Scientist: A phenylalanine next to last in the chain stands out at this site on ribose-5-phosphate isomerase from a Candidatus Diapherotrites archaeon. Our binder is a nanobody, numbered sequentially along its chain.

Target: MRMAAIVSSLSLPIADINEREVDVAIEFVDQIDGDFNFIKRHSSSFVRDKMIAQSAGILVAVADEKAMVKKLRGMIPFEVATFGWNRTRNQLDALGSARRRMNGELPFKTETGHYVIDVEIDNIFSYDDLEFETKQIPGVLETGLFVGFADKIVLHGKKIQLMSRTEFK

Starting nanobody: QVQLQESGGGLVEAGGSLRLSCLGSGLTGRFFLMGWFRQAPGKEREFVASIDRDGDSTNYADSVKGRFTISRDNAKNTVYLQMSSLKPEDTAVYYCAGRYRRSGVVWGQGTQVTVSS

Co-folded model of the target and the binder:
Amino acid sequence: MRMAAIVSSLSLPIADINEREVDVAIEFVDQIDGDFNFIKRHSSSFVRDKMIAQSAGILVAVADEKAMVKKLRGMIPFEVATFGWNRTRNQLDALGSARRRMNGELPFKTETGHYVIDVEIDNIFSYDDLEFETKQIPGVLETGLFVGFADKIVLHGKKIQLMSRTEFK
Amino acid sequence: QVQLQESGGGLVEAGGSLRLSCLGSGLTGRFFLMGWFRQAPGKEREFVASIDRDGDSTNYADSVKGRFTISRDNAKNTVYLQMSSLKPEDTAVYYCAGRYRRSGVVWGQGTQVTVSS
């Protein structure tokens, strides 16, 4: 909820992304590791977020200091087509408990017109493999797992900590 | 399409200096992290130095600390490697590199540096 409002305040309308590059993207993330990979659990659209993040000259990941972990784990959202969503959920259920995200009694719908399947994944051996394998499922459009996107991390808590990527990996 | 072009390599005596340049073109996708790697004959390509887009953060391999300085000139879209106190073991092909988000590294074609005894 607050993340969507902050992204909107950055004034990045969809029509503008078709016509110009983004200089700086700011993502408020739910979990981040020391290798600049992160999970974003709440978004109005992970498809939109990934397109903006990929086009940006610099991506800054902003997180609570408690969100820094050694290894990403837990709930990973998957943005999926509405057609055949339960079949898609069943395929994702092989990775962990998979549930369609709800907004009250109605399915949550992204602003790009899709459902979200939340999958609880306790152990991720390879972020790249997880992303690749899940995106081979026809109904999966995008994930809340952002591998290799962040250039800078801002941790807020007792004080502001800033980290910049220094390795080419 | 982004391209990296190195210049400034050559033959230099031990103890000498060289300045390598790396000109970026097609900068619609500017790199946050740029740097230099080198590859000596029969060895693996190794990291030399890196610099972020705003110049706040630099990083150096232990073998070149205190002798090499990386810098960038945003007005010229150029990254430099100032090499001083050169040793024969610095002999290598030097490659400019830019980290392309998520997808890997964009490499230049390399420039030969030869340090004679």

Colleague: That is target F168, whose ring lies against binder L33, F37, F47, S50, A97, R99 and V105. All the structures and binding outcomes here are computed predictions rather than measurements.

Scientist: What do the substitutions G35->F and S57->Q together do to binding?

Colleague: They are predicted to weaken it greatly. Binder G35 in CDR1 only grazes target F168, as S57 in CDR2 does target T166, and the mutant has no reliable placement. A new ring at 35 may crowd F168, but the two effects can't be separated. We keep the starting design.

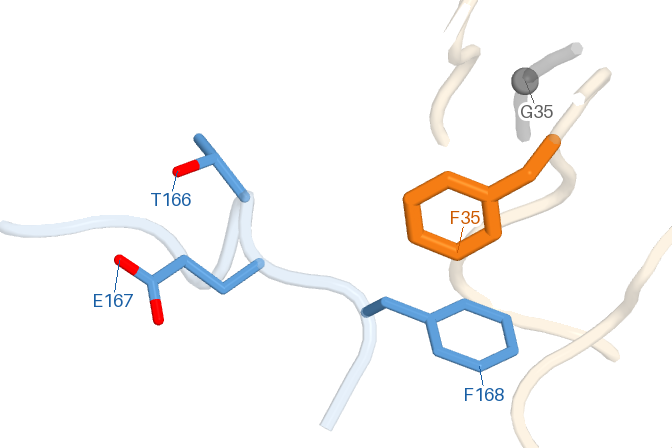
G35->F near target T166, E167 and F168, with the old side chain gray, the new one orange and target residues blue. Dashes in these pictures mark polar contacts in a single prediction; the discussion ignores those that don't recur across predictions.

Scientist: Say we put Y100->R into CDR3. Gain, loss, or no real change?

Colleague: A predicted gain. Neither tyrosine nor arginine makes lasting contact with the target here, so the contacts don't explain it. This mutant becomes the best design so far, and we build on it.

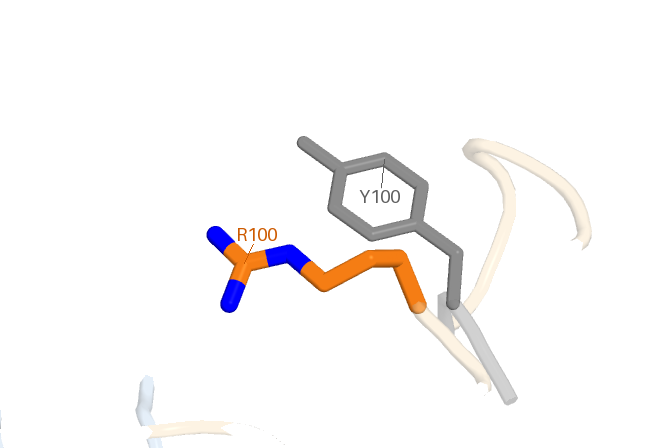
Y100->R, with no target residue close enough to be drawn.

Scientist: Does a mutant with R53->K and A97->D lose affinity?

Colleague: Yes, the predicted loss is large. Binder R53 in CDR2 rests against target I58, and A97 in CDR3 against target F168; afterward, no dependable pose emerges. Burying a carboxylate beside an aromatic ring is plausibly costly, though the lysine could contribute too. Neither is kept.

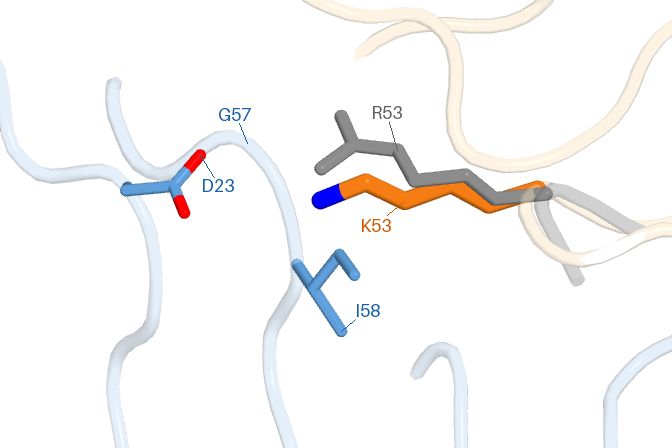
R53->K, laid onto the earlier design's pose, near target D23, G57 and I58.

Scientist: Should we consider R102->F a downgrade from the best design so far?

Colleague: Yes, a severe one in the predictions. This CDR3 arginine forms salt bridges with target D128 and E131, hydrogen-bonds to the backbone of V147 and leans on F149. With phenylalanine, the binder's position becomes uncertain. A ring offers neither charge nor a hydrogen-bond donor, which probably leaves that acidic patch unsatisfied. R102 stays.

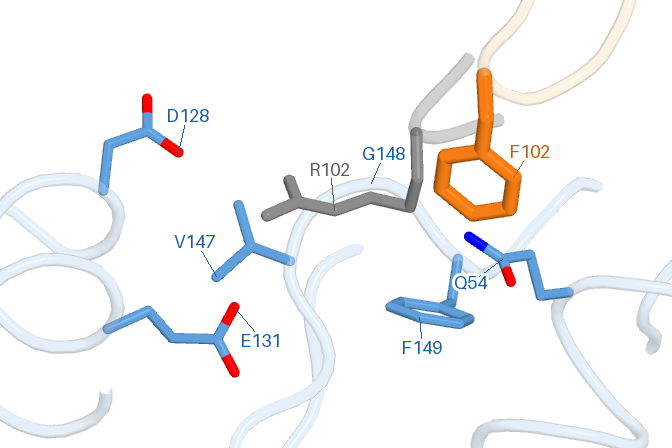
R102->F near target D128, E131, V147 and F149.

Scientist: Do F31->I and S57->Y together reduce affinity?

Colleague: No, predicted affinity rises sharply. Binder position 31 in CDR1 has no stable contact before or after. Where S57 only brushes target S164 and T166, tyrosine packs against S164, perhaps because its broad ring reaches that strand better. Binder R101 also gains a hydrogen bond to the backbone of target Q54, while binder N59 leaves target T166. This pair alone can't assign the credit. Both substitutions join Y100->R in the best design so far.

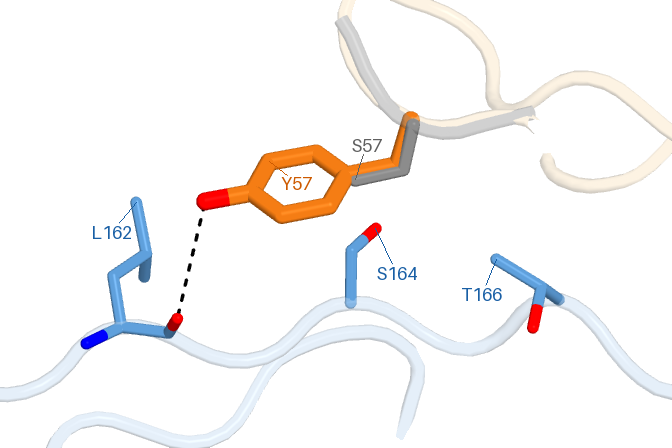
S57->Y near target L162, S164 and T166.

Scientist: Would a mutant with Y57->S and R99->Q bind better or worse than that?

Colleague: Much worse, by prediction. Binder Y57 lies on target S164, while R99 in CDR3 hydrogen-bonds to the target backbone at G148 and F168 and packs against R165 and F168. The mutant finds no convincing pose. Glutamine would ease the closeness of like charges with target R165, but it has less reach and the tyrosine goes too. We keep neither.

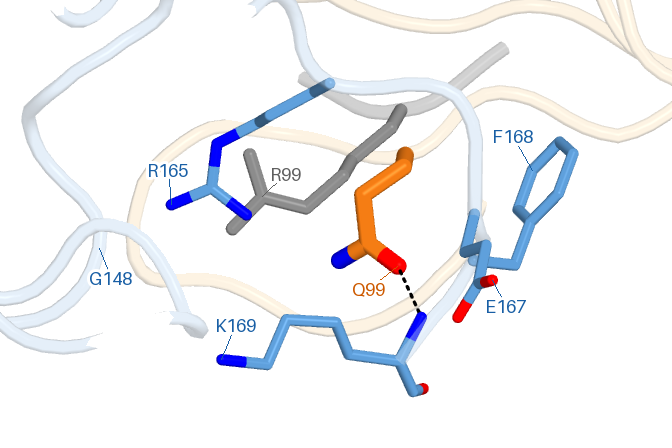
R99->Q near target G148, R165 and F168.

Scientist: What does R101->M do to binding?

Colleague: It should weaken it drastically. Binder R101 in CDR3 hydrogen-bonds to the target backbone at A53, Q54, A56, G57 and F149, packs on F149 and forms a salt bridge with D151. Methionine still fits against A53, Q54 and F149 but makes none of the polar bonds, and binder R102 loses its links to target D128 and V147. Filling the space seems insufficient where backbone carbonyls need donors. R101 stays.

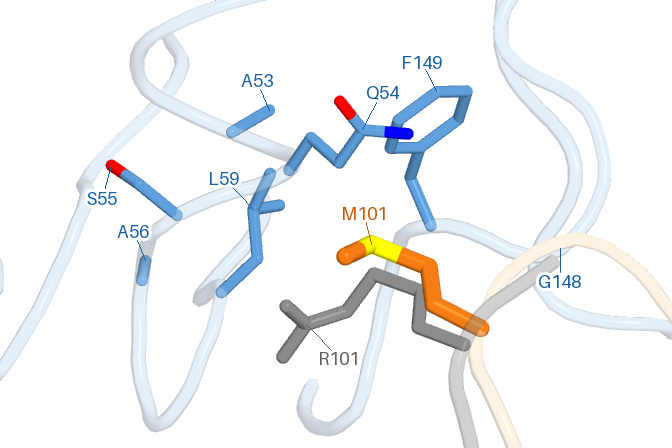
R101->M near target A53, Q54, A56 and F149.

Scientist: Say we introduce D52->N and R101->Q. Gain, loss, or little change?

Colleague: A heavy computed loss. Binder D52 in CDR2 hydrogen-bonds to target S164, and R101 holds that backbone network and target D151. The mutant can't be placed with confidence. Both amides can hydrogen-bond, but neither is charged, and glutamine probably can't span arginine's partners. Either could be responsible, and both are dropped.

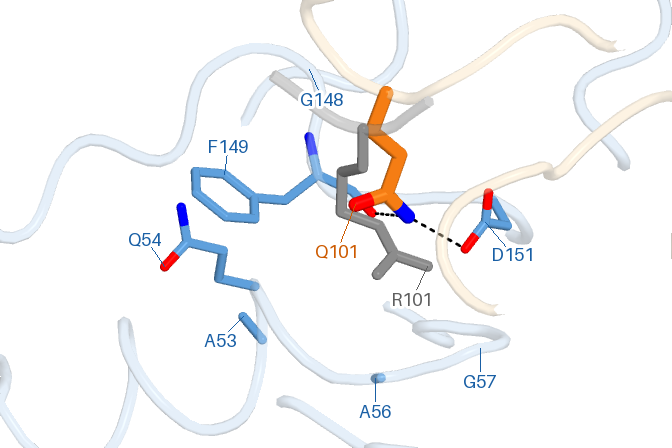
R101->Q near target A53, Q54, G57, F149 and D151.

Scientist: Does the R102->K mutant lose affinity?

Colleague: No, predicted affinity is about the same. Lysine keeps the salt bridge to target E131, the backbone bond to V147 and the packing on F149. It gives up the D128 bridge and the packing on Q54 and V147, and binder R101 loses its bond to target Q54. Set beside the phenylalanine result, this suggests a flexible, positive donor is what counts. Without a gain, we retain arginine.

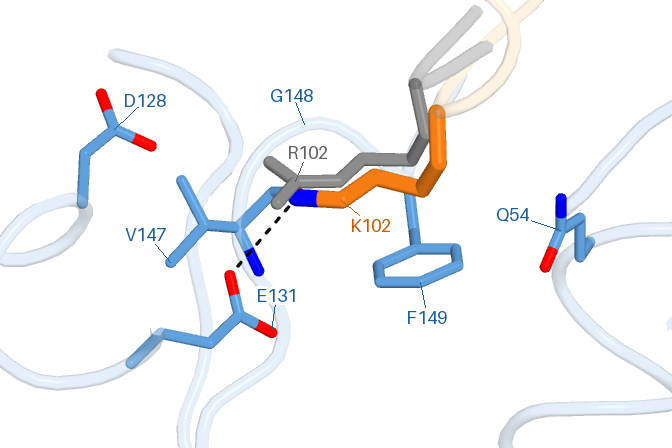
R102->K near target D128, E131, V147 and F149.

Scientist: Is Y57->G a downgrade from the best design so far?

Colleague: Yes, a predicted downgrade. Glycine loses the tyrosine's packing on target S164. Binder D52 also loses its bond to S164, and R101 its bonds to target A53 and Q54. New packing of binder R30 on target G57 and binder N59 on target T166 apparently doesn't compensate. With I31 unchanged, this shows the tyrosine contributes, perhaps by steadying the wider interface. It stays.

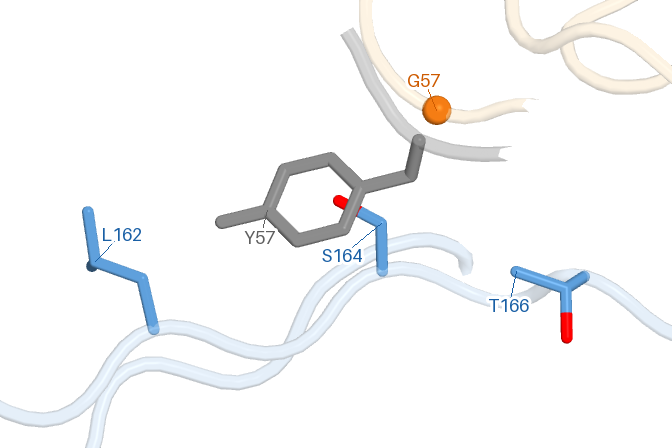
Y57->G near target L162, S164 and T166.

Scientist: Do L33->F and Y57->F together reduce affinity?

Colleague: Yes, modelled affinity falls steeply. At 33 in CDR1, phenylalanine touches the same target stretch as leucine, R165 through F168. At 57 it keeps target S164 and adds L162. Binder D52 gains a salt bridge to target K152 and packing on S164, while binder F32, R99 and R101 lose contacts with target K152, R165 and Q54, respectively. These trades don't clearly explain the drop; extra bulk at 33 or the missing hydroxyl might. Neither is kept.

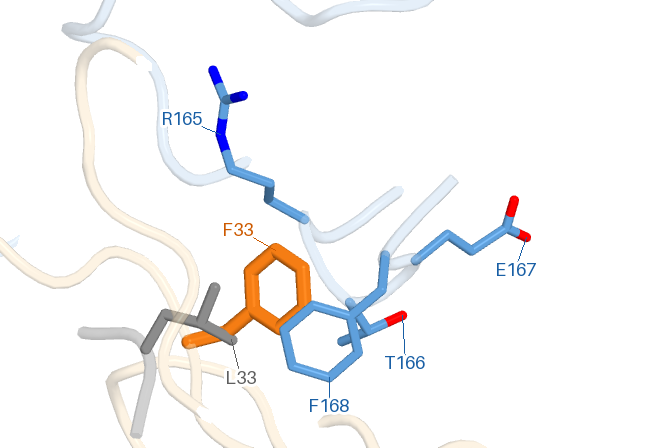
L33->F near target R165, T166, E167 and F168.

Scientist: Would A97->R with G98->S bind better or worse than the best design so far?

Colleague: Far worse, the predictions say. Binder A97 packs against target F168 and G98 just skims it; the mutant has no trustworthy pose. Both replacements add bulk, so the ring may lose its room. That would fit the aspartate at 97 too, though neither mutant isolates that position. Both are set aside.

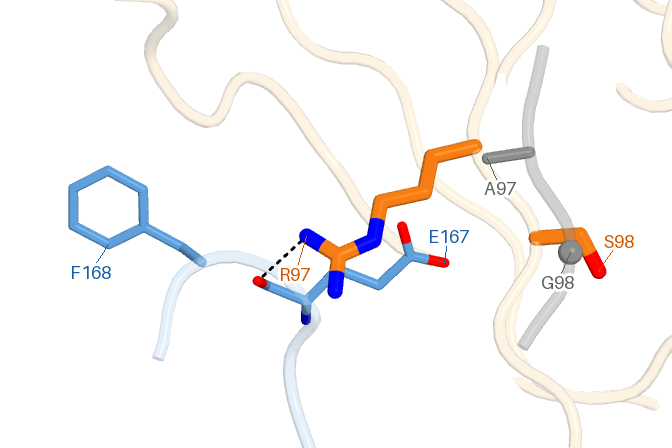
A97->R and G98->S near target E167 and F168.

Scientist: What do D52->L and R99->I do to binding?

Colleague: They weaken predicted binding considerably. Leucine loses the hydrogen bond to target S164 and only grazes S164 and R165. Isoleucine packs on target R165 and K169 but lacks arginine's backbone bonds and its contact with F168. Binder Y57 picks up target T166, yet binder L33, S50 and R53 lose contacts with target R165, T166 and I58, respectively. Hydrocarbon side chains seem poor substitutes for these polar links. We keep neither.

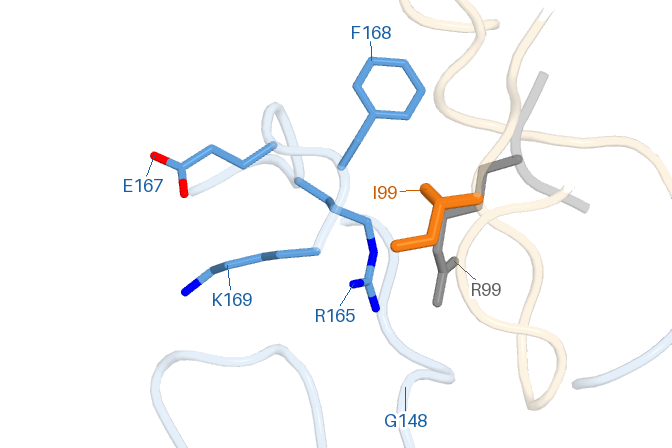
R99->I near target G148, R165, F168 and K169.

Scientist: Say we combine R99->P and R101->Y. Gain, loss, or no real change?

Colleague: A large expected loss. These binder arginines bond to the target backbone around G148 and F168 and from A53 to G57, and without them no clear pose forms. Proline donates no hydrogen bonds and may bend CDR3, while tyrosine can't reproduce arginine's charged fan of donors. Both arginines stay.

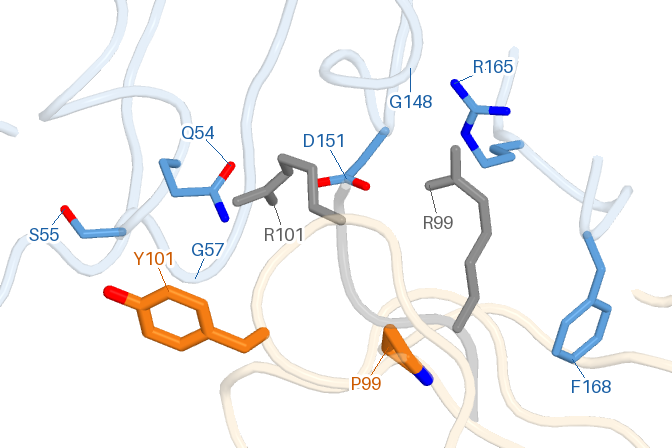
R99->P and R101->Y, laid onto the earlier design's pose, near target Q54, G148, D151 and F168.

Scientist: Does a mutant with F32->K and R99->V lose affinity?

Colleague: Yes, a great deal by prediction. Binder F32 in CDR1 covers target I58, D151 and K152, and R99 reaches the target backbone at G148 and F168. The mutant's placement is unresolved. Lysine might be repelled by K152, and valine is short and nonpolar, but their shares are unknown. Neither is carried forward.

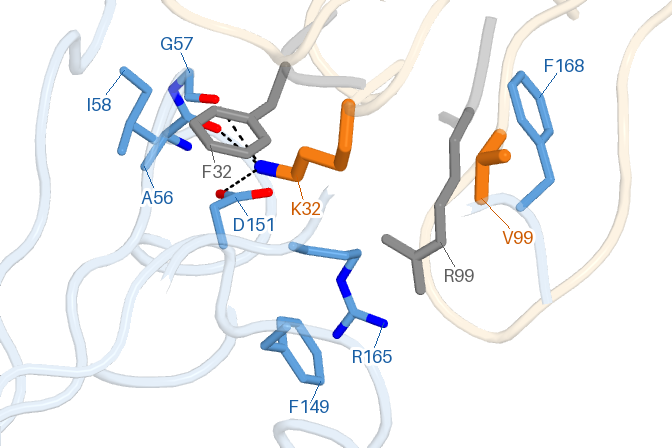
F32->K and R99->V near target I58, D151, R165 and F168.

Scientist: Should D52->I count as a downgrade?

Colleague: Yes, a major predicted downgrade. Isoleucine loses the hydrogen bond to target S164 and hardly meets target R165 and T166. Binder Y57 also comes off S164, and binder R99 and R101 lose backbone bonds to target F168 and Q54, respectively. Aspartate may help seat the whole binder. Since the asparagine mutant also fares badly, charge could matter, though that one carries another substitution. D52 stays.

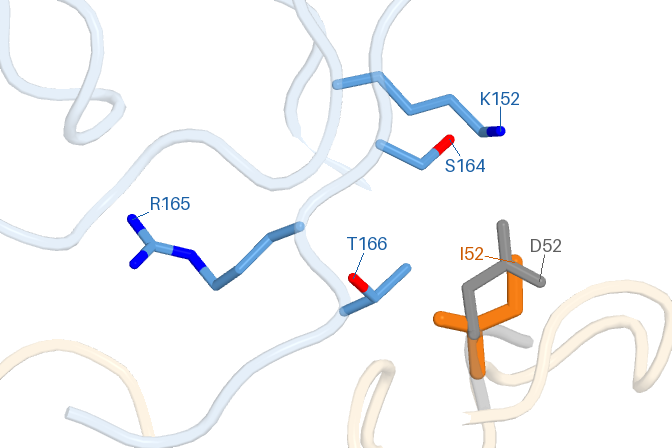
D52->I near target K152, S164, R165 and T166.

Scientist: Which design comes out best overall?

Colleague: The one carrying F31->I, S57->Y and Y100->R. It is predicted to bind far better than the start, with a confidently modelled interface.

Final nanobody: QVQLQESGGGLVEAGGSLRLSCLGSGLTGRIFLMGWFRQAPGKEREFVASIDRDGDYTNYADSVKGRFTISRDNAKNTVYLQMSSLKPEDTAVYYCAGRRRRSGVVWGQGTQVTVSS

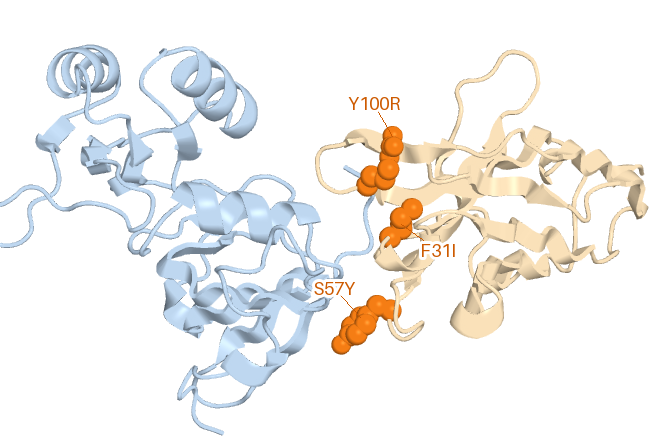
The final complex, with the target pale blue, the binder pale orange and side chains that differ from the start as orange spheres.

Scientist: So what does this target want from a binder?

Colleague: The predictions favor arginine at binder 101 for the target's backbone carbonyls and D151, arginine or lysine at 102 for target E131, and aspartate at 52 with tyrosine at 57 for target S164. They also favor R100, for reasons the contacts don't reveal, while I31 is never tested alone.

Around target F168, they favor keeping binder L33, F37, F47, S50 and V105, the small G35, A97 and G98, and the long donor R99. Binder F32 covers target I58, and binder R30, R53 and D54 pair with target E21, D23 and K152, respectively. These positions are changed only in pairs or not at all, so that advice is less certain. The predictions argue against adding bulk or charge beside F168, stripping the ring from 57 and, most clearly, putting nonpolar side chains at binder 52, 101 or 102.